A tryptophan on a helix of the target, General stress protein 26 from Cohnella, is the landmark of this binding site, with other aromatic rings and several basic side chains around it.

Target sequence: MSDLEKKLTETIGKYKFGAFATVHDGQPSLRYMRVFNDGLTILLATHRDTHKVDELKANPKASLLLGLEGRIWPGEIVEVQGEVAISTDEELKSEVWKGYFEKWLDGPQDPDYVILKLAPTLILYTEKDGEQQTWRPS

Starting binder, a 94-residue minibinder: SVVLPPEAEREVRRALEELIRMVQSGASRDELVLKMLGVLLASPNDDNAVALVEFAKERNREAAEASGLPEDDESHPVIRATQTILSVLFDILI

Modelled complex:
């Protein structure tokens, strides 16, 4: 793992929430969501019966903007562009699971509980001093 | 259940009552999201998310029990407000 990848992994892991964008018939759709990560892969827990999941089935392209916790200047900004795979992997679901999900889901094995795995194709990183860096997969 | 320091618990409970007042006063969904994000960001982990969901459920149950109404009865202003709050939390967290 490169020094940039280590820095990005650490920086992404600082943020709990981001603006997550999907596409519906060519139209971007946005909402704030709780985010997790495994290295550079973004993980979002969701219910399979949501509009965002239907949209991602039709078009897997998505974006995520992180920087909410640094919204008072100056702060770090991370933009992730990539494609989402919808996962039902039981080990991953258990790993991401939070107790408060129980309000809406029947445990980590609930078939309605899925993980959105955003695989980055581009990461744009703006450091606190305004310096910008770009990451792409090898 | 979440275990918060007493002052943090008071802050989350105070925020819940403000959210209830906001719903009852016709606050937009976006206004609720912004307020909720402020609460959720105030802890370095998920403790405030756990607490806010738990306290909203408690408040909903208490209002339903006190009134003899179902927990989803939208005719009761507190039951309606707490259901709205849980719905917005769903969209952020799930």
């Amino acid at each position: 793992m490169s020094d940039l990848e280590k820095k990005l992994t650490e920086t992404i892991g600082k943020y709990k929430f981001g603006a997550f964008a999907t596409v519906h018939d060519g139209q971007p759709s946005l909402r704030y969501m709780r985010v997790f990560n495994d290295g550079l892969t973004i993980l979002l827990a969701t219910h399979r019966d949501t509009h965002k999941v239907d949209e991602l089935k039709a078009n897997p392209k998505a974006s995520l903007l992180l920087g909410l916790e640094g919204r008072i200047w100056p702060g770090e900004i991370v933009e992730v562009q990539g494609e989402v795979a919808i996962s039902t992997d039981e080990e991953l679901k258990s790993e991401v699971w939070k107790g408060y999900f129980e309000k809406w889901l029947d445990g980590p094995q609930d078939p309605d509980y899925v993980i959105l795995k955003l695989a980055p194709t581009l990461i744009l990183y703006t450091e606190k001093d305004g310096e910008q860096q770009t990451w792409r997969p090898s | 259940s979440v275990v918060l320091p007493p002052e943090a618990e008071r802050e989350v409970r105070r925020a819940l009552e403000e959210l209830i007042r906001m719903v009852q006063s016709g606050a937009s969904r976006d206004e609720l999201v912004l307020k909720m994000l402020g609460v959720l960001l105030a802890s370095p982990n998920d403790d405030n998310a756990v607490a806010l969901v738990e306290f909203a459920k408690e408040r909903n149950r208490e209002a339903a029990e006190a009134s003899g109404l179902p927990e989803d009865d939208e005719s009761h202003p507190v039951i309606r407000a707490t259901q709205t709050i849980l719905s917005v939390l769903f969209d952020i967290l799930i």

All structures and binding outcomes here are computed predictions, and none is a laboratory measurement.

That tryptophan is Trp104. The binder's third and fourth helices lie against it and the nearby Tyr100 and Lys103, while its second helix covers target Phe17 and Tyr32. A binder loop runs past target Lys16, Arg34 and Lys98, and the binder's last residue tucks in beside target Thr46 and Phe101. Each candidate is made from the best design so far, and its swaps carry forward only if it ranks higher.

## Candidate 1: L86Q

With L86Q, the binder likely ranks alongside the starting design. Leu86, on the fourth helix, rests against target Lys103. Glutamine keeps that contact and adds a hydrogen bond to the lysine, which may earn little because water serves both partners about as well.

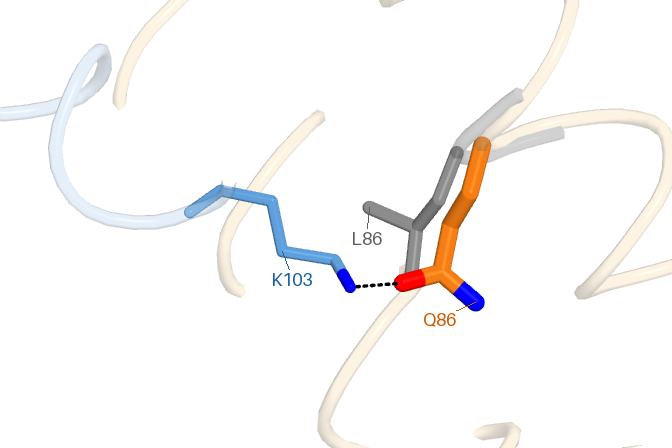
L86Q beside target Lys103, with the old side chain in gray, the new one in orange and the target in blue. Each close-up shows one of several predicted models, with close polar atoms joined by dashes; the description keeps to bonds found in a majority of the models.

## Candidate 2: I92E

Predicted engagement of the target by the I92E variant wanes sharply. Binder Ile92 lies against target Phe17 and makes a main-chain hydrogen bond with the backbone of target Arg34. With glutamate, the binder cannot be placed reliably, plausibly because burying a charge against that ring is costly.

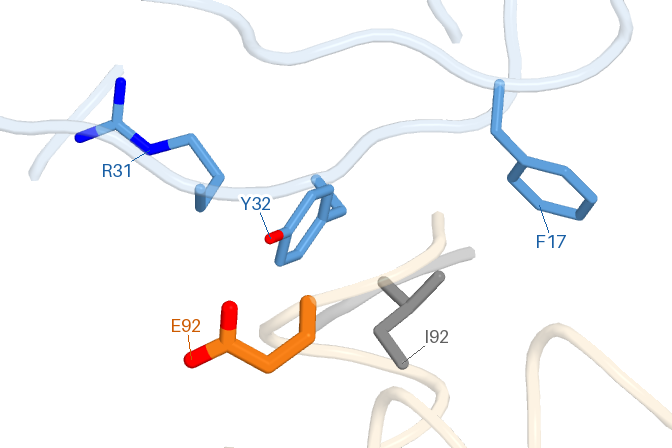
I92E with target Phe17, Arg31 and Tyr32.

## Candidate 3: L93M

The binder is altered by L93M, and its modelled grip stays as it was. Leu93, at the end of the fourth helix, touches target Tyr100 and Trp104; methionine keeps Tyr100 and trades Trp104 for Phe17 and Arg34. Binder Asp46 loses its salt bridge to target Lys98 but gains a hydrogen bond to Tyr100. These exchanges seem to balance.

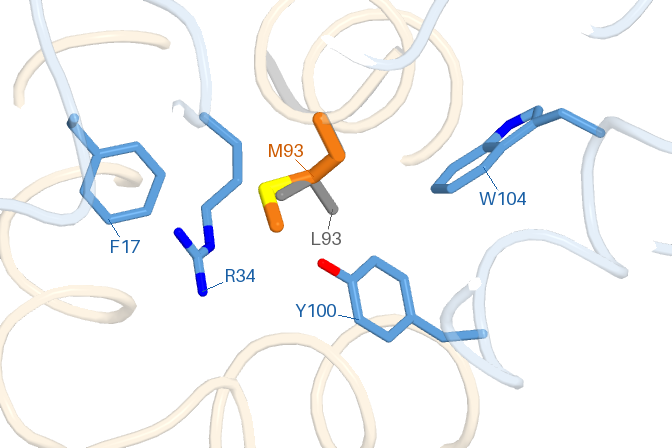
L93M among target Phe17, Arg34, Tyr100 and Trp104.

## Candidate 4: N45D and I92D

With N45D and I92D, the binder likely ranks far below the best design so far. Binder Asn45 had a backbone hydrogen bond to target Lys16, but now no dependable complex emerges. A second acid at position 92 makes that swap the natural suspect, although the loop swap may contribute.

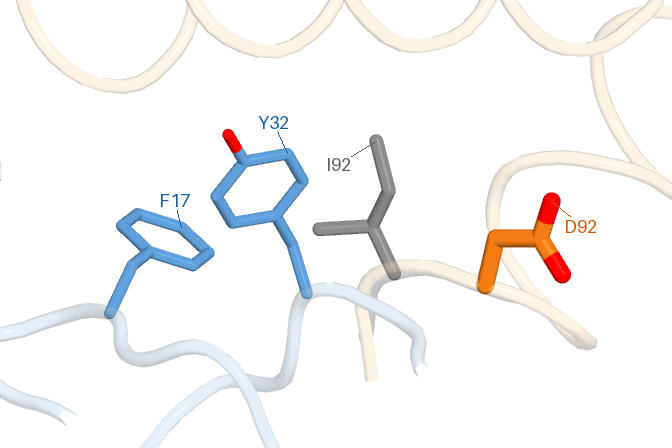
I92D with target Phe17 and Tyr32.

## Candidate 5: L37F and L93E

Computed engagement falls steeply for the variant carrying L37F and L93E. Both binder leucines sat on target rings, Leu37 on Phe17 and Tyr32, and Leu93 on Tyr100 and Trp104. The variant has no trustworthy bound arrangement. Crowding at 37, a buried charge at 93, or both could be responsible.

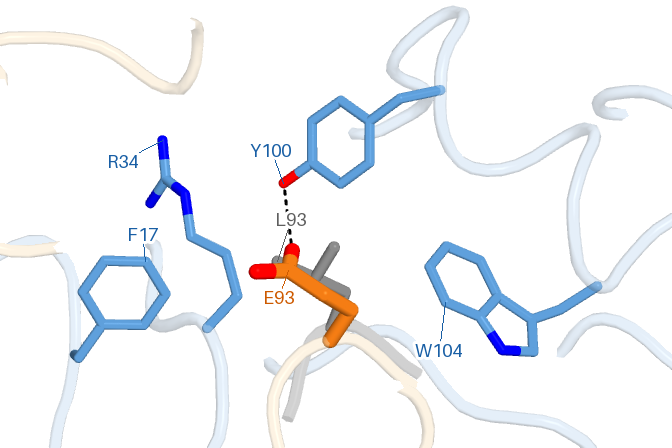
L93E among target Phe17, Arg34, Tyr100 and Trp104.

## Candidate 6: F90Y

The F90Y swap leaves the predicted grip much the same. Phe90, on the fourth helix, meets target His47, Thr50 and Trp104, and tyrosine retains the latter two. A ring of similar size seems sufficient, even without the histidine contact.

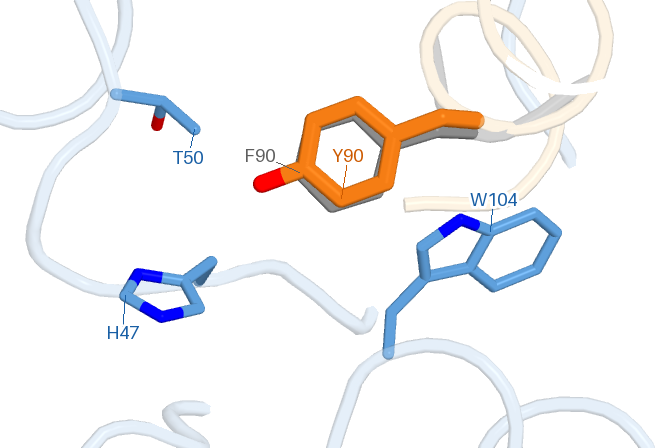
F90Y beside target His47, Thr50 and Trp104.

## Candidate 7: P44W and F90W

With P44W and F90W, the binder is expected to rank far below the best design so far. Binder Pro44 only grazed target Lys16, whereas Trp44 reaches target Glu69. Binder Trp90 keeps target His47 and Trp104 but leaves Thr50. The backbone hydrogen bonds from binder Leu40, Ser43 and Asn45 to Lys16 all disappear, suggesting a displaced loop, though neither swap is tested alone.

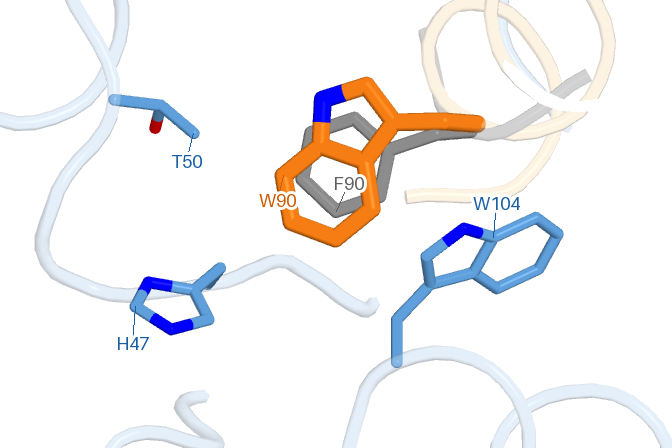
F90W beside target His47, Thr50 and Trp104.

## Candidate 8: D46S

Engagement by the D46S variant is predicted to drop markedly. Asp46, in the binder's loop, forms salt bridges with target Arg34 and Lys98; serine keeps only the contact with target Tyr100. Charge pairing therefore looks important. Since L93M gave up the Lys98 bridge at no net cost, Arg34 may be the more valuable partner.

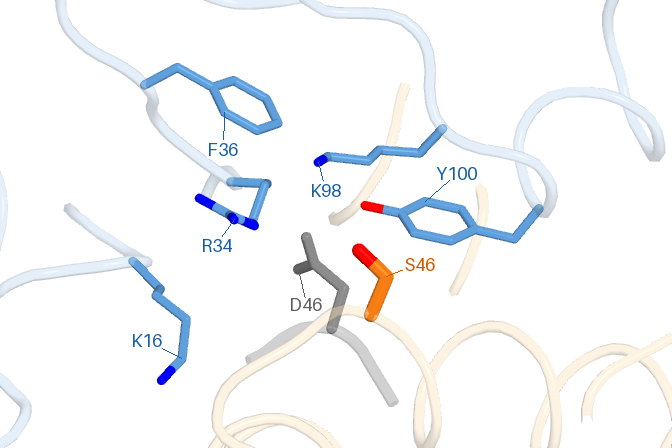
D46S with target Arg34, Lys98 and Tyr100.

## Candidate 9: V53A and I92V

V53A and I92V together loosen the modelled grip greatly. Val53, on the third helix, spans target Tyr100, Lys103 and Trp104, while alanine reaches only Lys103. Binder Val92 preserves the isoleucine's contacts. Among other shifts, binder Ala49 leaves Tyr100 and Asp46 loses target Lys98. Thinner packing over the target's rings is a reasonable explanation, but the blame cannot be divided between the swaps.

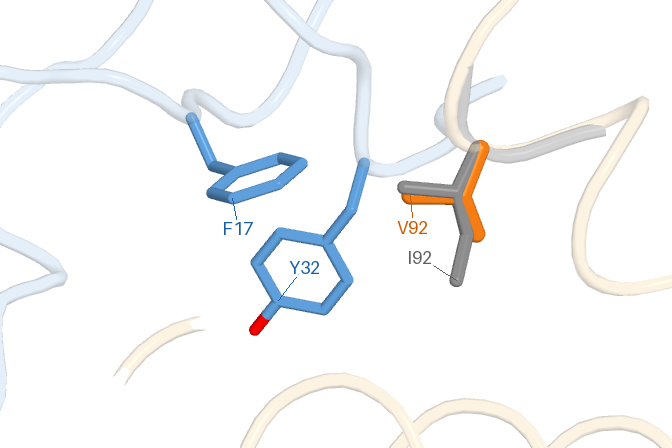
I92V with target Phe17 and Tyr32.

## Candidate 10: P44T

With P44T, the binder likely ranks level with the best design so far. Threonine, like proline, hardly reaches target Lys16. The loop apparently does not need proline, so the loss in candidate 7 more probably came from one or both tryptophans.

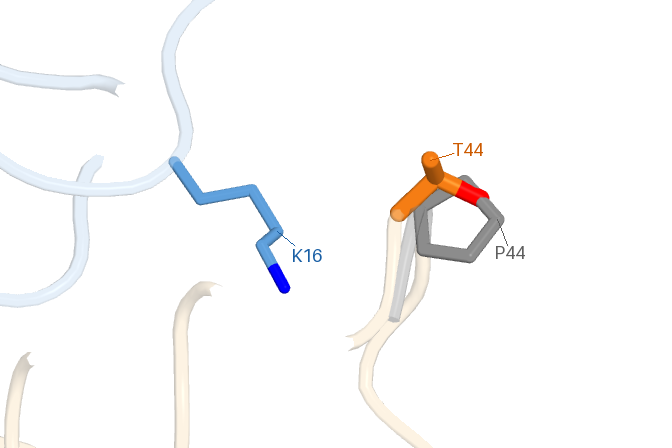
P44T near target Lys16.

## Candidate 11: L93N

Predicted engagement by the L93N variant weakens. Asparagine still meets target Tyr100 and Trp104 and adds a hydrogen bond to the tyrosine, while binder Val33 gains contact with target Tyr32. These additions presumably fail to repay the cost of stripping water from an amide, at a position where nonpolar leucine and methionine both serve.

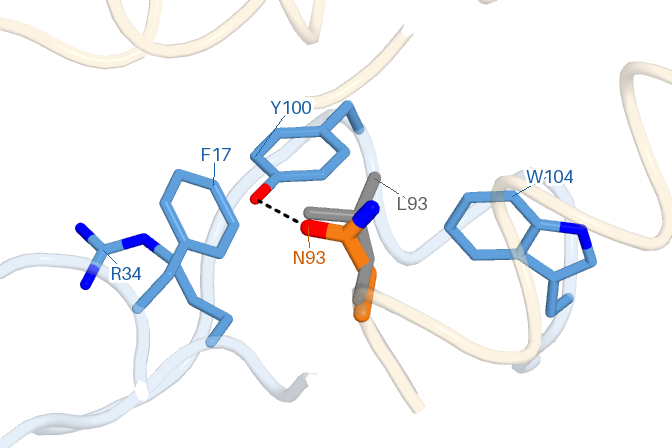
L93N among target Phe17, Arg34, Tyr100 and Trp104.

## Candidate 12: L40M and I94L

The binder takes on L40M and I94L, and its computed grip tightens. Met40, on the second helix, keeps the leucine's backbone hydrogen bond to target Lys16 and its contact with Phe17. At the binder's end, Leu94 gives up target His47 and gains Ala45 and Leu105, retaining Phe101, Trp104 and the backbone hydrogen bonds to Thr46 and Lys52. Binder Val33 also meets target Tyr32. Leucine may fit this pocket better, but the gain belongs to the pair, and both swaps carry forward.

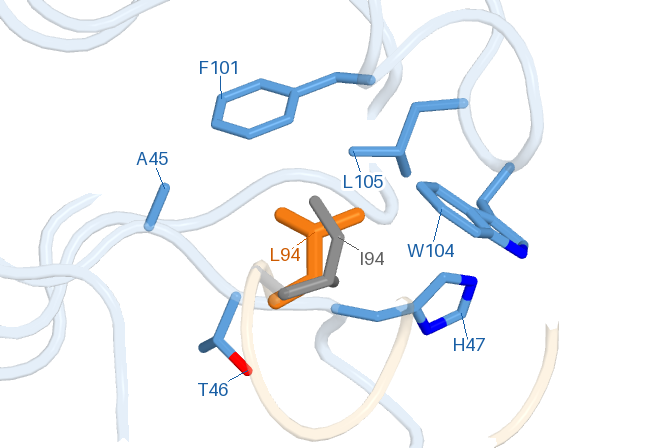
I94L among target Ala45, Thr46, His47, Phe101, Trp104 and Leu105.

## Candidate 13: K57S

With K57S, the binder likely ranks above the best design so far. Lys57, on the third helix, lay against target Lys103, whereas serine scarcely reaches it. Losing a contact can help, and here it probably relieves repulsion between positive charges. Ser57 is kept along with Met40 and Leu94.

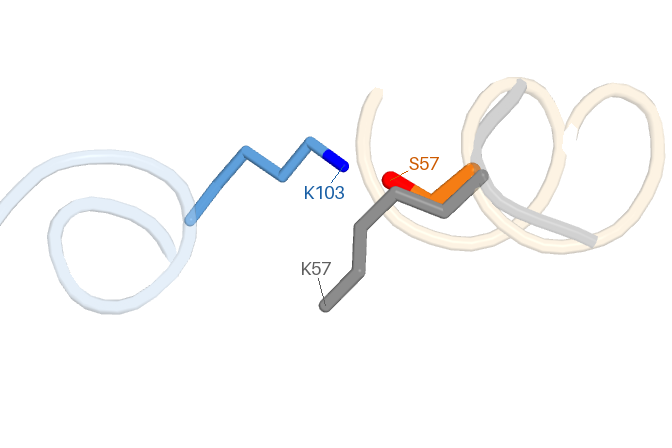
K57S near target Lys103.

## Candidate 14: M40V

Modelled engagement by the M40V variant wanes. Valine keeps the contacts with target Lys16 and Phe17, while binder Leu41 gains Lys16, Leu93 gains Phe17, and Val33 loses target Tyr32. The contacts offer no clear explanation. Valine's branching near the backbone may suit the helix less well than leucine or methionine does.

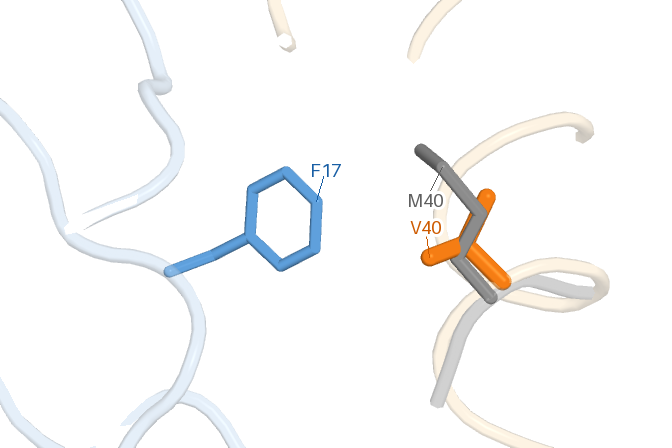
M40V beside target Phe17.

## Candidate 15: V33T

After V33T, the expected grip is about what it was. Val33, on the second helix, leans on target Tyr32, and the similarly shaped but more polar threonine only brushes it. This contact seems to contribute little.

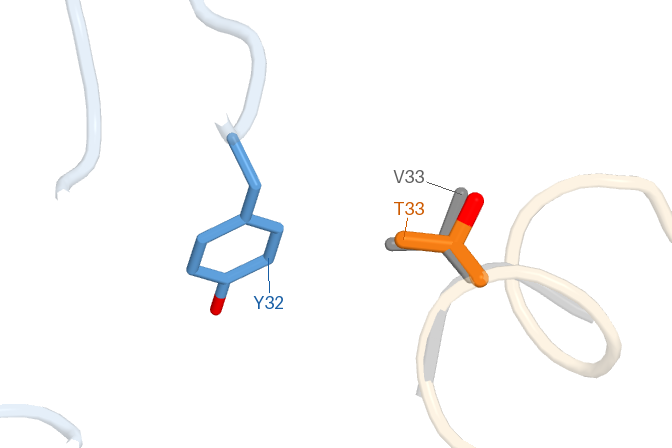
V33T near target Tyr32.

## Candidate 16: M40D and L94W

With M40D and L94W, the binder likely falls far below the best design so far. No convincing bound structure is found, so the new contacts are unknown. Aspartate would put a charge where binder Met40 covered target Phe17, and tryptophan may overfill the pocket that held binder Leu94. Either could account for the loss.

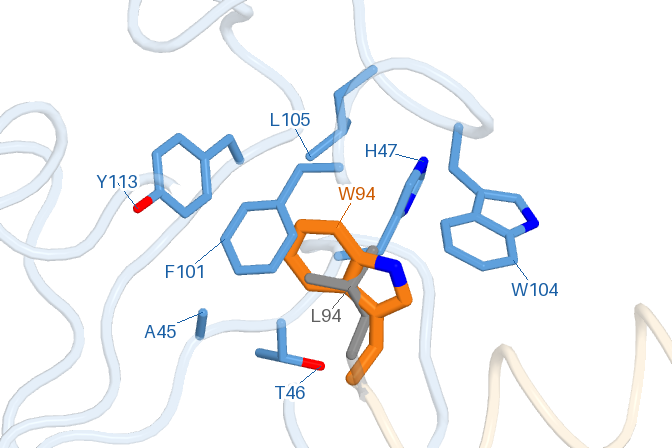
L94W among target Ala45, Thr46, His47, Phe101, Trp104, Leu105 and Tyr113.

## Candidate 17: L37I

Predicted engagement by the L37I variant persists essentially unchanged. On the second helix, isoleucine covers target Phe17 and Tyr32 as leucine does, suggesting that this patch accepts either aliphatic shape. Leu37 stays.

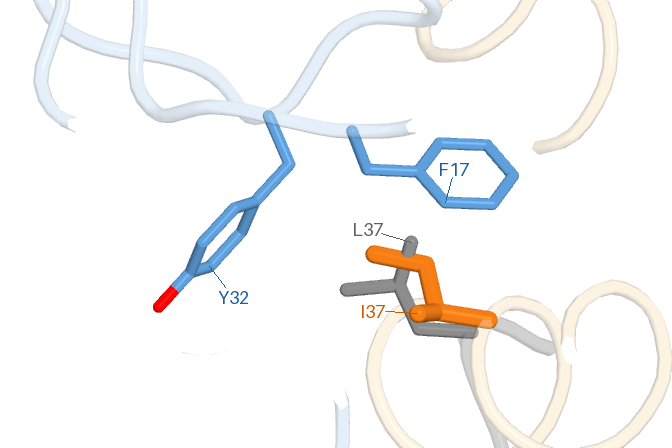
L37I against target Phe17 and Tyr32.

## Candidate 18: L37I and L86Y

Combining L37I with L86Y keeps the computed grip about the same. Binder Ile37 again meets target Phe17 and Tyr32. Binder Tyr86 stays against target Lys103 and adds a hydrogen bond to it, while binder Val53 slips off target Trp104. As with glutamine at 86, the extra bond brings no evident benefit, and neither swap is kept.

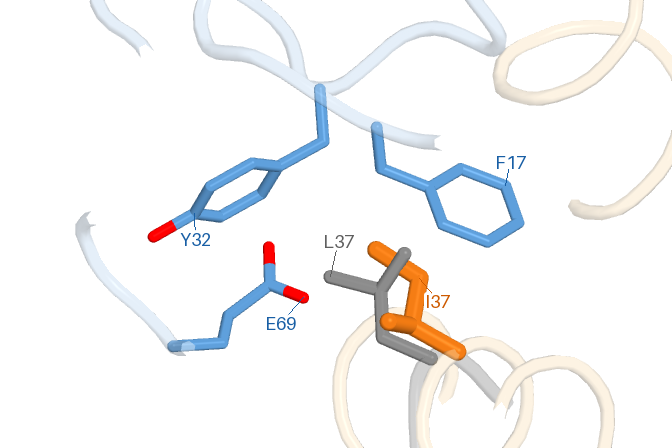
L37I with target Phe17, Tyr32 and Glu69.

## What this target wants

The best design overall is candidate 13, which carries L40M, K57S and I94L. It is predicted to bind far better than the start, and its interface is modelled with confidence.

Final sequence: SVVLPPEAEREVRRALEELIRMVQSGASRDELVLKMLGVMLASPNDDNAVALVEFASERNREAAEASGLPEDDESHPVIRATQTILSVLFDILL

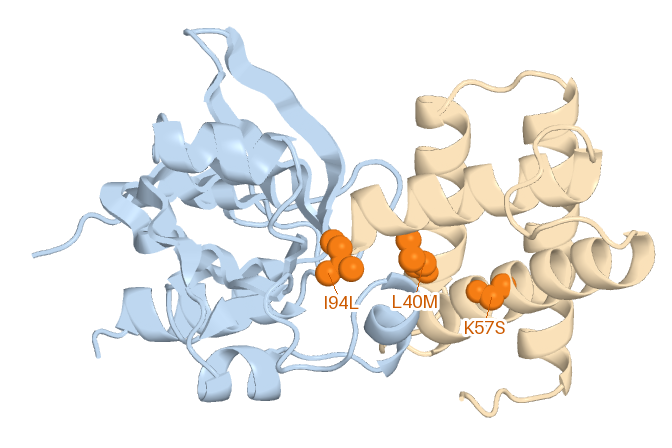
The final complex, with the target in pale blue, the binder in pale orange and the side chains that differ from the start as orange spheres.

The predictions favor medium-sized nonpolar side chains over the target's aromatic rings. Around target Phe17, that means leucine or isoleucine at binder position 37, methionine or leucine at 40, and isoleucine at 92. Around target Tyr100 and Trp104, it means valine at 53, phenylalanine or tyrosine at 90, and leucine or methionine at 93. In the pocket by target Phe101, binder Leu94 fares best, at least in company with Met40.

Among polar features, the predictions favor aspartate at binder position 46, facing target Arg34 and Lys98, an undisturbed backbone beside target Lys16, and a small neutral residue at 57 in place of a lysine next to target Lys103. Binder positions 33, 44 and 86 tolerate some variety without gain. The changes to avoid are an acid at 92, asparagine at 93, valine at 40 and loss of the charge at 46. On the weaker evidence of paired swaps, the predictions also discourage acids at 40 and 93, tryptophan at 44, 90 or 94, and trimming 53 and 92 together.